Side-chain substitutions in a minibinder against 8-oxo-dGTP diphosphatase

The surface of 8-oxo-dGTP diphosphatase that this binder covers combines a glutamate-rich helix, strands bearing nonpolar and aromatic side chains, and several surrounding loops. The binder, a 79-residue miniprotein, meets it mainly through its first helix, with further contacts from its second.

Target sequence: MNSKKKTKTIRVAAGIICDSLEQKKKFFATAKGYGEFKGQWEFPGGKIEDGETPEQALIREIKEELGVRVRIGALIDTIEYDYPNFHLVMYCFFCELIEGEIKLLEAESGKWLTKETLYEVSWLPADVILVARIKELIC

Starting binder sequence: GPLSLEVIERDGRVIVRSPLGDEVTLDLKEPLNRFALKRLYRALRRMVERQATGRETEEEKKRFIASVIERVERIYERN

Predicted structure:
């Protein structure tokens, strides 16, 4: 009897907030102050809810987390990763601020990183893949 | 100011309740994974914002919410 529950798929959107979409010299990342991944770094974003596009979810999540509005740029990649209890599908976009000043409403820490400093923080596993992809795409 | 949230374990559930009557309920049979924690965090932030007088700093509010999450986590760990 093979009655283990199937690993569920969770769809998320992640936003690499840049200094500008034209230059892409700086990227904003955050780390949470709670939970099992406390102190590990990620790009802002979250779960895509029923009836949302990835872009809509990302705009909503960034407003909730950082109190700002962004313009969504190019899709960087769709990253899939197997965590022990779920399969992640992450839609990743460059974006840039169009309104407001970043506030850390949920995250304990936030940091503007450059191509040279991207590996100075410890990333969540799926975000490690995204960082590598970002480095491939920028010069 | 005195931010307050009550944490109640009852009938296989965790209930977090504000003095203003807001509540969020969690099922102890479901995992408290990072997405559930994020959803909990936001519900608690909404409850805290309804209580806030404007004198609390963002850091004070975040620290209070984190402390409530720790209490919920301890309940899950012992169940």
């Amino acid at each position: 009897m093979n009655s283990k529950k199937k690993t569920k798929t969770i769809r998320v959107a992640a936003g690499i907030i840049c200094d500008s979409l034209e230059q892409k010299k700086k990227f904003f990342a955050t780390a949470k102050g709670y939970g099992e991944f406390k102190g590990q770094w990620e790009f802002p974003g979250g779960k895509i809810e029923d009836g949302e596009t990835p872009e809509q979810a990302l705009i909503r999540e960034i407003k909730e987390e950082l109190g700002v509005r962004v313009r969504i740029g190019a899709l960087i990649d769709t990253i899939e990763y197997d965590y022990p209890n779920f399969h992640l599908v992450m839609y990743c976009f460059f974006c840039e601020l169009i309104e407001g000043e970043i506030k850390l409403l949920e995250a304990e820490s936030g940091k503007w990183l450059t191509k040279e400093t991207l590996y100075e923080v410890s990333w969540l596993p799926a975000d490690v893949i995204l960082v590598a992809r970002i480095k491939e795409l920028i010069c | 100011g005195p931010l307050s949230l009550e944490v109640i374990e009852r009938d296989g559930r965790v209930i977090v309740r504000s003095p203003l009557g807001d509540e969020v309920t969690l099922d102890l049979k479901e995992p408290l994974n990072r997405f559930a924690l994020k959803r909990l965090y936001r519900a608690l932030r909404r409850m805290v914002e309804r209580q806030a007088t404007g004198r609390e700093t963002e850091e004070e509010k975040k620290r209070f919410i984190a402390s409530v999450i720790e209490r919920v986590e301890r309940i899950y760990e012992r169940n």

All structures here are predicted, and each binding outcome is computed from the modelled interface rather than measured. Every mutant is built on and compared with the current lead, the best design up to that point.

Mutant 1. Arg45Tyr replaces an arginine in the binder's first helix that forms a salt bridge with target Glu64. Predicted affinity falls, and the starting design remains the current lead. The tyrosine only grazes target Leu105, probably a poor exchange for a positive charge beside an acidic surface.

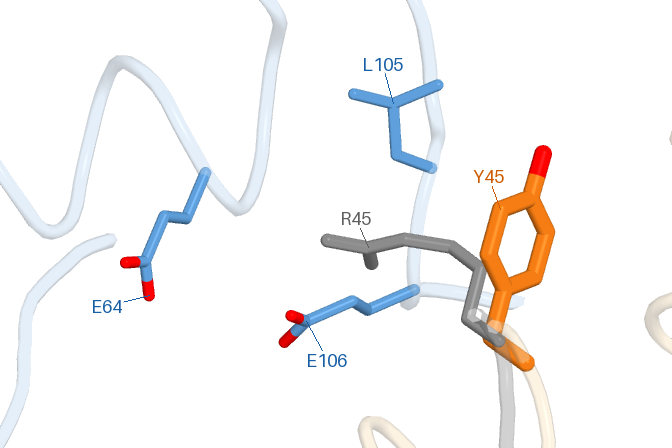
Arg45Tyr, with the old side chain in gray, the new one in orange, and target Glu64, Leu105 and Glu106 in blue. Only one of the repeated predictions is pictured each time, with dashes for its possible hydrogen bonds; the description keeps to bonds found in a majority of the models.

Mutant 2. Leu37Ala shortens a first-helix side chain that rests against target Tyr34. Predicted affinity rises, making this the current lead. Alanine still touches Tyr34, and new contacts appear elsewhere: binder Arg34 makes a backbone hydrogen bond with target Glu36, binder Phe35 reaches target Lys47, and binder Glu73 bonds to the backbone of target Gly35. The smaller residue may let the binder settle closer to the target loop.

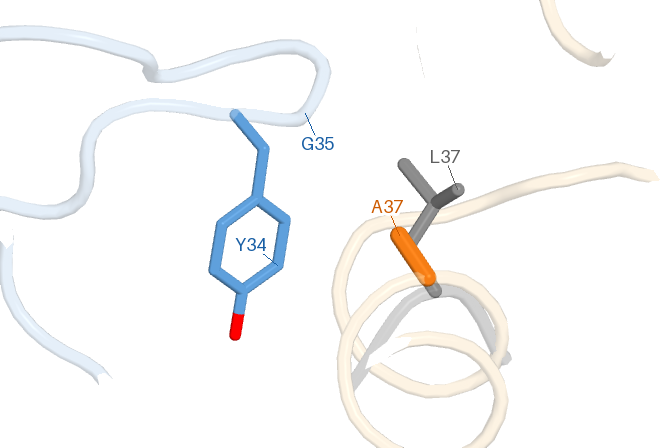
Leu37Ala beside target Tyr34 and Gly35.

Mutant 3. Phe35Gln and Arg45Ile change the first helix together. In the current lead, Phe35 lies against target Ile10, Val12, Lys47 and Phe86, while Arg45 touches target Leu105 and hydrogen-bonds to its backbone. Predicted affinity falls sharply, and neither substitution is kept. The mutant cannot be placed reliably on the target, so its contacts are unknown. Losing a nonpolar anchor, a positive charge or both could be responsible.

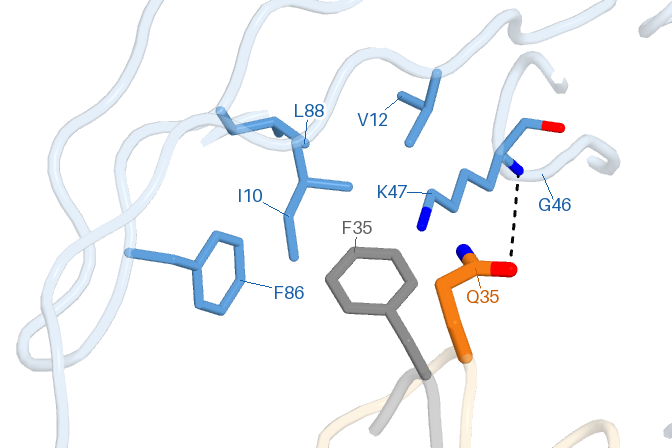
Phe35Gln with target Ile10, Val12, Lys47 and Phe86.

Mutant 4. Tyr41Asp puts a short acid in place of a first-helix ring that contacts target Tyr34 and Glu106. The result is a fall in predicted affinity, so Tyr41 stays. Aspartate touches and hydrogen-bonds to Tyr34 but no longer reaches Glu106, and binder Arg34 loses its backbone bond with target Glu36. Added contacts from binder Lys62 to target Glu106 and Ala107 apparently cannot make up for the ring.

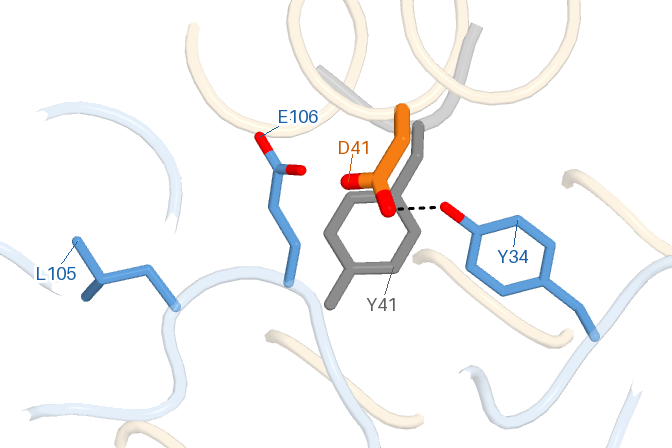
Tyr41Asp among target Tyr34, Leu105 and Glu106.

Mutant 5. Lys38Glu reverses a charge in the first helix. The lysine forms salt bridges with target Glu61 and Glu65 and bonds to the backbone of target Gly45, though it also lies near the positive target Lys32. Predicted affinity falls, and the lysine is retained. Glutamate pairs with Lys32 but faces target Glu61, Glu65 and Glu106, whose repulsion likely outweighs the new attraction.

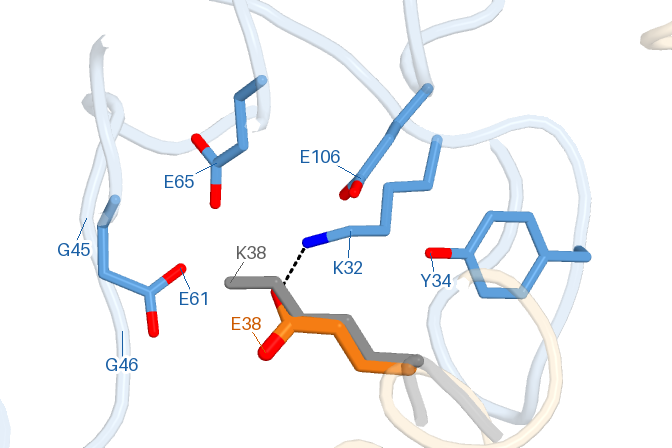
Lys38Glu with target Lys32, Gly45, Glu61, Glu65 and Glu106.

Mutant 6. Tyr41Ile swaps the ring lying against target Tyr34 and Glu106 for a branched aliphatic side chain. Predicted affinity falls steeply, leaving the current lead in place. Isoleucine touches the same partners, but binder Ala37 loses target Tyr34, and binder Arg34 loses target Phe37 and its backbone bond with Glu36. Meanwhile binder Arg45 gains contacts with target Glu64 and Glu106. The helix may have shifted, which suggests that the shape of residue 41 helps seat its neighbours.

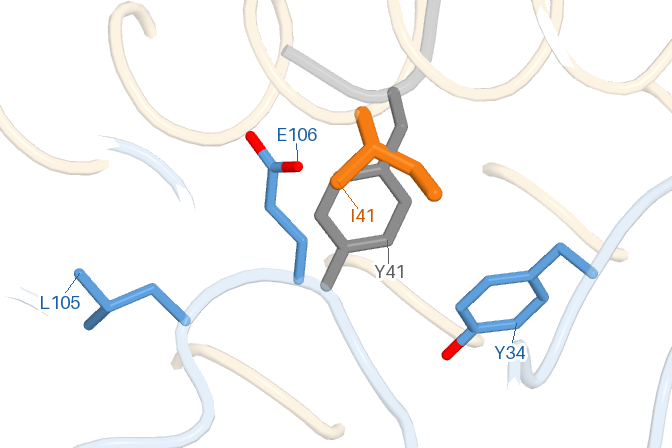
Tyr41Ile alongside target Tyr34, Leu105 and Glu106.

Mutant 7. Glu58Leu alters a second-helix residue that has no consistent contact with the target. Predicted affinity rises, and Leu58 joins Ala37 in the current lead. The leucine nestles against target Leu105, while binder Arg45 trades its bond to the Leu105 backbone for one to the backbone of target Glu64 and a salt bridge with target Glu106. Covering a nonpolar side chain with another plausibly explains the gain.

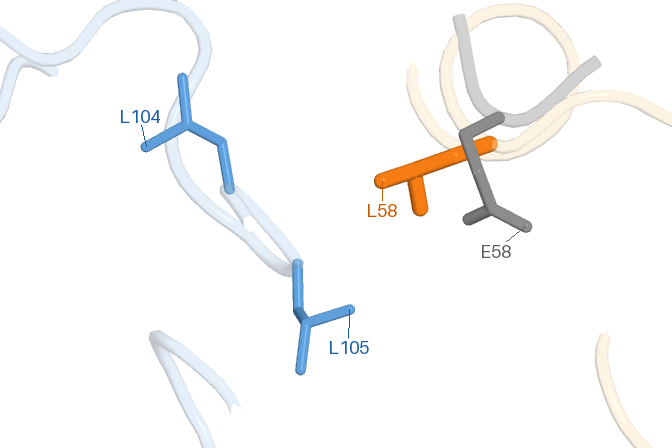
Glu58Leu next to target Leu104 and Leu105.

Mutant 8. Arg34Met and Phe35Leu change adjacent first-helix residues. Arg34 touches target Glu36 and Phe37, with a backbone hydrogen bond to Glu36 and a hydrogen bond to target Tyr83. Phe35 contacts target Ile10, Val12, Lys47 and Phe86. With this pair, predicted affinity rises, and both are carried forward. Methionine keeps the backbone bond and lies among target Phe37, Tyr83 and Phe86, while leucine retains Ile10 and Phe86. Binder Pro31 and Asn33 now reach target Asn85 and Phe86, respectively, and binder Tyr41 bonds to the backbone of target Glu106. A flexible nonpolar chain may suit the aromatic cluster, but neither substitution can be credited alone.

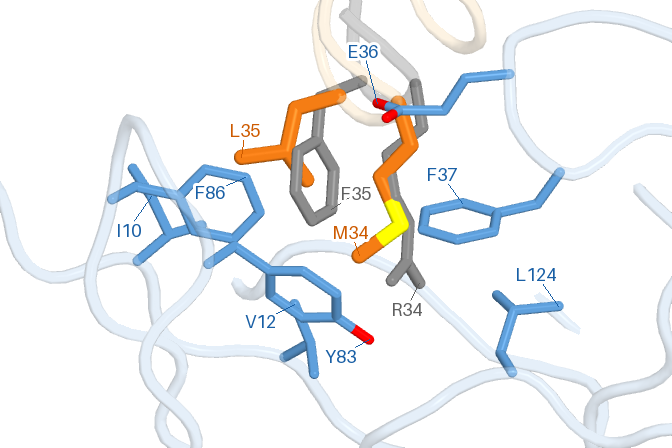
Arg34Met and Phe35Leu with target Ile10, Glu36, Phe37, Tyr83 and Phe86.

Mutant 9. Lys38Tyr replaces the binder lysine that engages target Gly45, Glu61 and Glu65, and Glu73Asn changes a second-helix residue that only brushes target Gly35 and Glu36. A large fall in predicted affinity follows, and both are dropped. No dependable binding arrangement emerges. Loss of the lysine's salt bridges is the likelier cause, in keeping with mutant 5, although the effects are not separated.

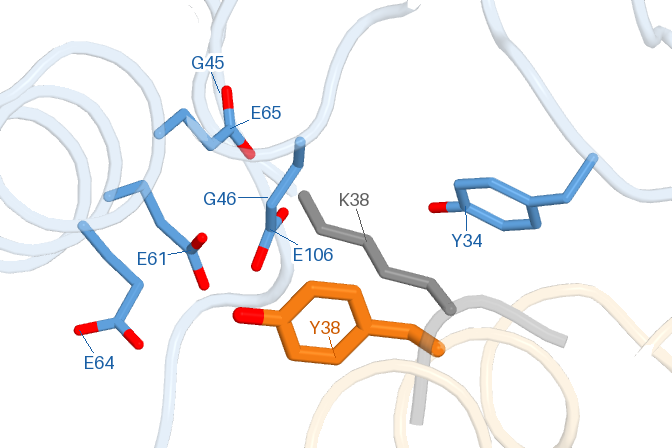
Lys38Tyr, laid onto the earlier design's pose, near target Gly45, Glu61, Glu65 and Glu106.

Mutant 10. Tyr41Arg is combined with Arg45Leu. Tyr41 contacts target Tyr34 and Glu106, bonding to the latter's backbone, while Arg45 forms salt bridges with target Glu64 and Glu106 and bonds to the Glu64 backbone. Predicted affinity falls far below that of the current lead, which stands. Arg41 reproduces the tyrosine's contacts, but Leu45 finds no lasting partner, and the salt bridge from binder Glu70 to target Lys38 disappears. A positive charge at 41 seemingly cannot stand in for one at 45, though either substitution may contribute.

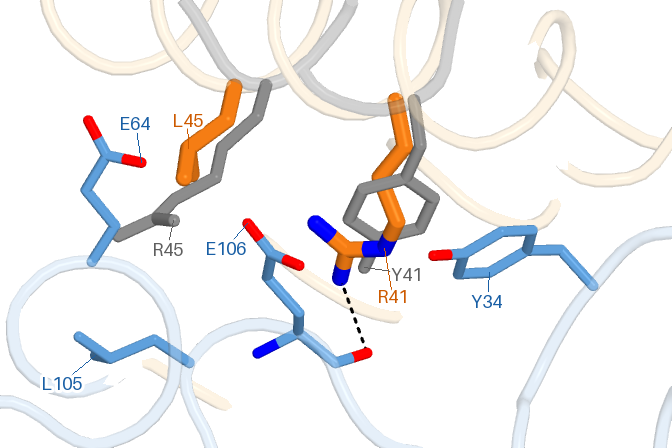
Tyr41Arg and Arg45Leu with target Tyr34, Glu64, Leu105 and Glu106.

Mutant 11. Asn33Thr changes a binder loop residue, just before the first helix, that leans on target Phe86. Predicted affinity is essentially unchanged, so Asn33 remains. Threonine touches the same ring, suggesting that either small polar side chain can supply this contact.

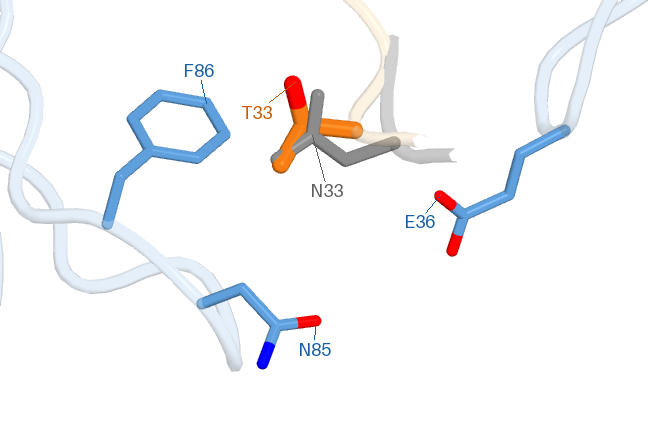
Asn33Thr near target Glu36, Asn85 and Phe86.

Mutant 12. Leu35Asp introduces a charge where the binder's leucine meets target Ile10 and Phe86. Predicted affinity falls, and leucine is kept. Aspartate still touches Ile10 and gains a salt bridge with target Lys47, but it loses Phe86. Binder Tyr41 also loses its backbone bond to the target, and binder Glu70 its salt bridge. The new ion pair probably does not repay the cost of placing a charge against a nonpolar patch.

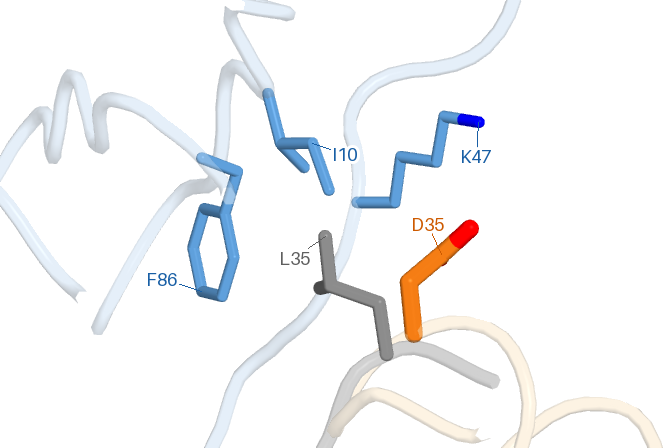
Leu35Asp with target Ile10, Lys47 and Phe86.

Mutant 13. Arg45His exchanges the binder arginine that bridges target Glu64 and Glu106 for a shorter, mostly neutral residue. Here predicted affinity falls, so the current lead keeps its arginine. Histidine makes no persistent contact, and binder Tyr41 loses its bond to the Glu106 backbone. As with tyrosine at this position, the likely problem is the lack of a long, positively charged side chain.

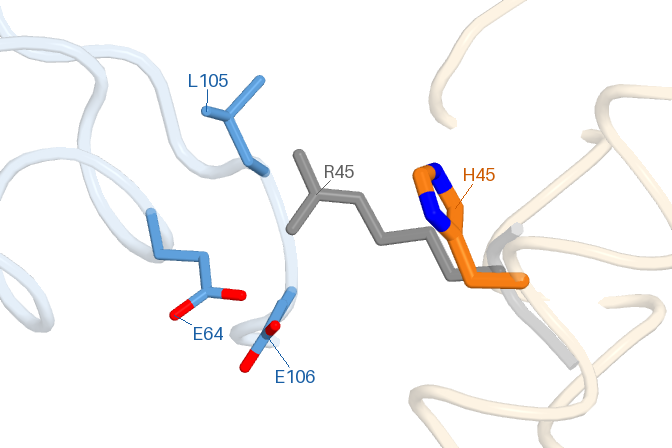
Arg45His beside target Glu64, Leu105 and Glu106.

Mutant 14. Tyr41Phe removes the hydroxyl from the ring that contacts target Tyr34 and Glu106, while Leu58Glu restores the starting residue opposite target Leu105. Predicted affinity falls, and neither is adopted. Phenylalanine keeps the ring contacts without the bond to the Glu106 backbone, and glutamate still touches Leu105. Mutant 7 suggests that giving up Leu58 accounts for some of the loss, so the value of the hydroxyl remains uncertain.

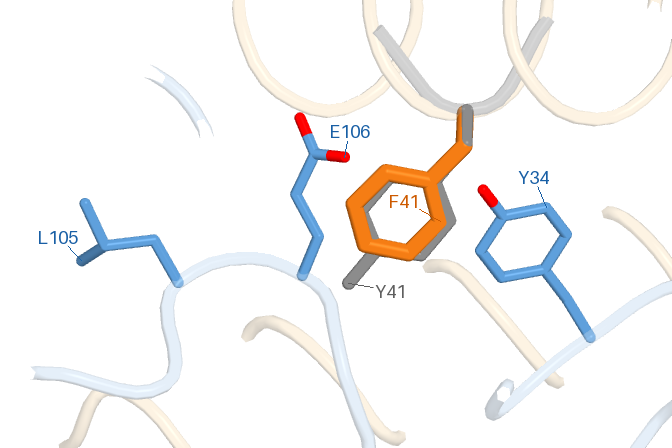
Tyr41Phe with target Tyr34, Leu105 and Glu106.

Mutant 15. Leu35Val trims the binder side chain that sits against target Ile10 and Phe86. Predicted affinity holds about level, and Leu35 stays. Valine maintains both contacts. Set beside the aspartate mutant, this implies that nonpolar character matters more here than exact size.

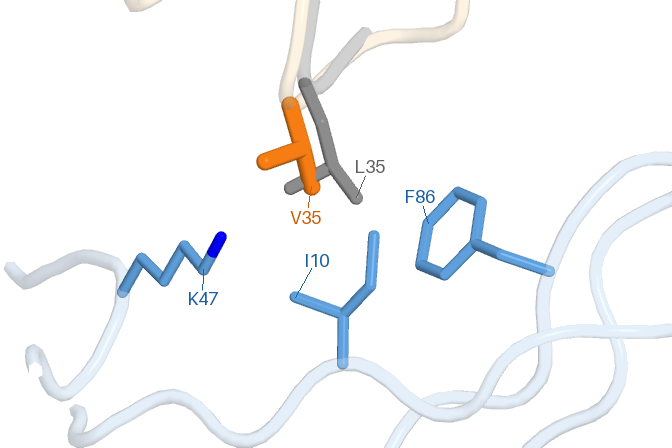
Leu35Val alongside target Ile10, Lys47 and Phe86.

Mutant 16. Glu70Asp shortens a second-helix acid that forms a salt bridge with target Lys38. There is little change in predicted affinity, and Glu70 is retained. Aspartate scarcely reaches the lysine, while binder Glu73 gains a contact with target Gly35. The salt bridge may be worth little, or the new contact may offset its loss.

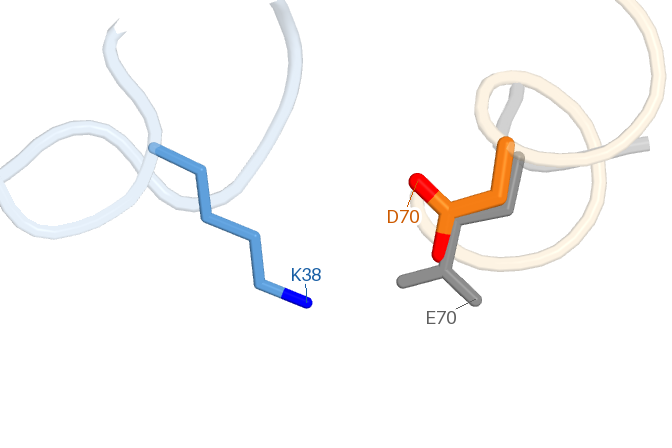
Glu70Asp opposite target Lys38.

The best design overall is mutant 8, which carries Arg34Met, Phe35Leu, Leu37Ala and Glu58Leu. Its predicted affinity is far above that of the starting design, and its interface is modelled with confidence.

Final binder sequence: GPLSLEVIERDGRVIVRSPLGDEVTLDLKEPLNMLAAKRLYRALRRMVERQATGRETLEEKKRFIASVIERVERIYERN

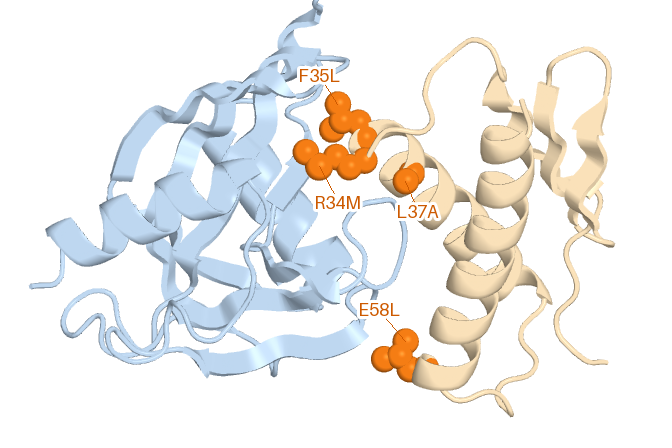
The whole final complex, with the target in pale blue, the binder in pale orange and the side chains that differ from the start as orange spheres.

Against the acidic part of this target, the predictions favor long, positively charged side chains along the binder's first helix. Binder Lys38 pairs with target Glu61 and Glu65, and binder Arg45 with target Glu64 and Glu106. Binder Arg42 joins this network, though no mutant tests it. Tyrosine is the preferred residue among those tried at binder position 41, where it spans target Tyr34 and Glu106.

Around this charged core, the predictions favor nonpolar residues of suitable size. Binder Met34, tested only together with Leu35, lies among target Phe37, Tyr83 and Phe86. Leucine or valine at binder position 35 covers target Ile10 and Phe86, a small alanine at 37 sits against target Tyr34, and leucine at 58 meets target Leu105. Binder positions 33 and 70 tolerate the conservative substitutions tried.

The changes to avoid, by these predictions, are acids at binder positions 35, 38 and 41, isoleucine at 41, and loss of the arginine at 45. A new salt bridge or hydrogen bond is not expected to help if it costs the packing or charge matching around it.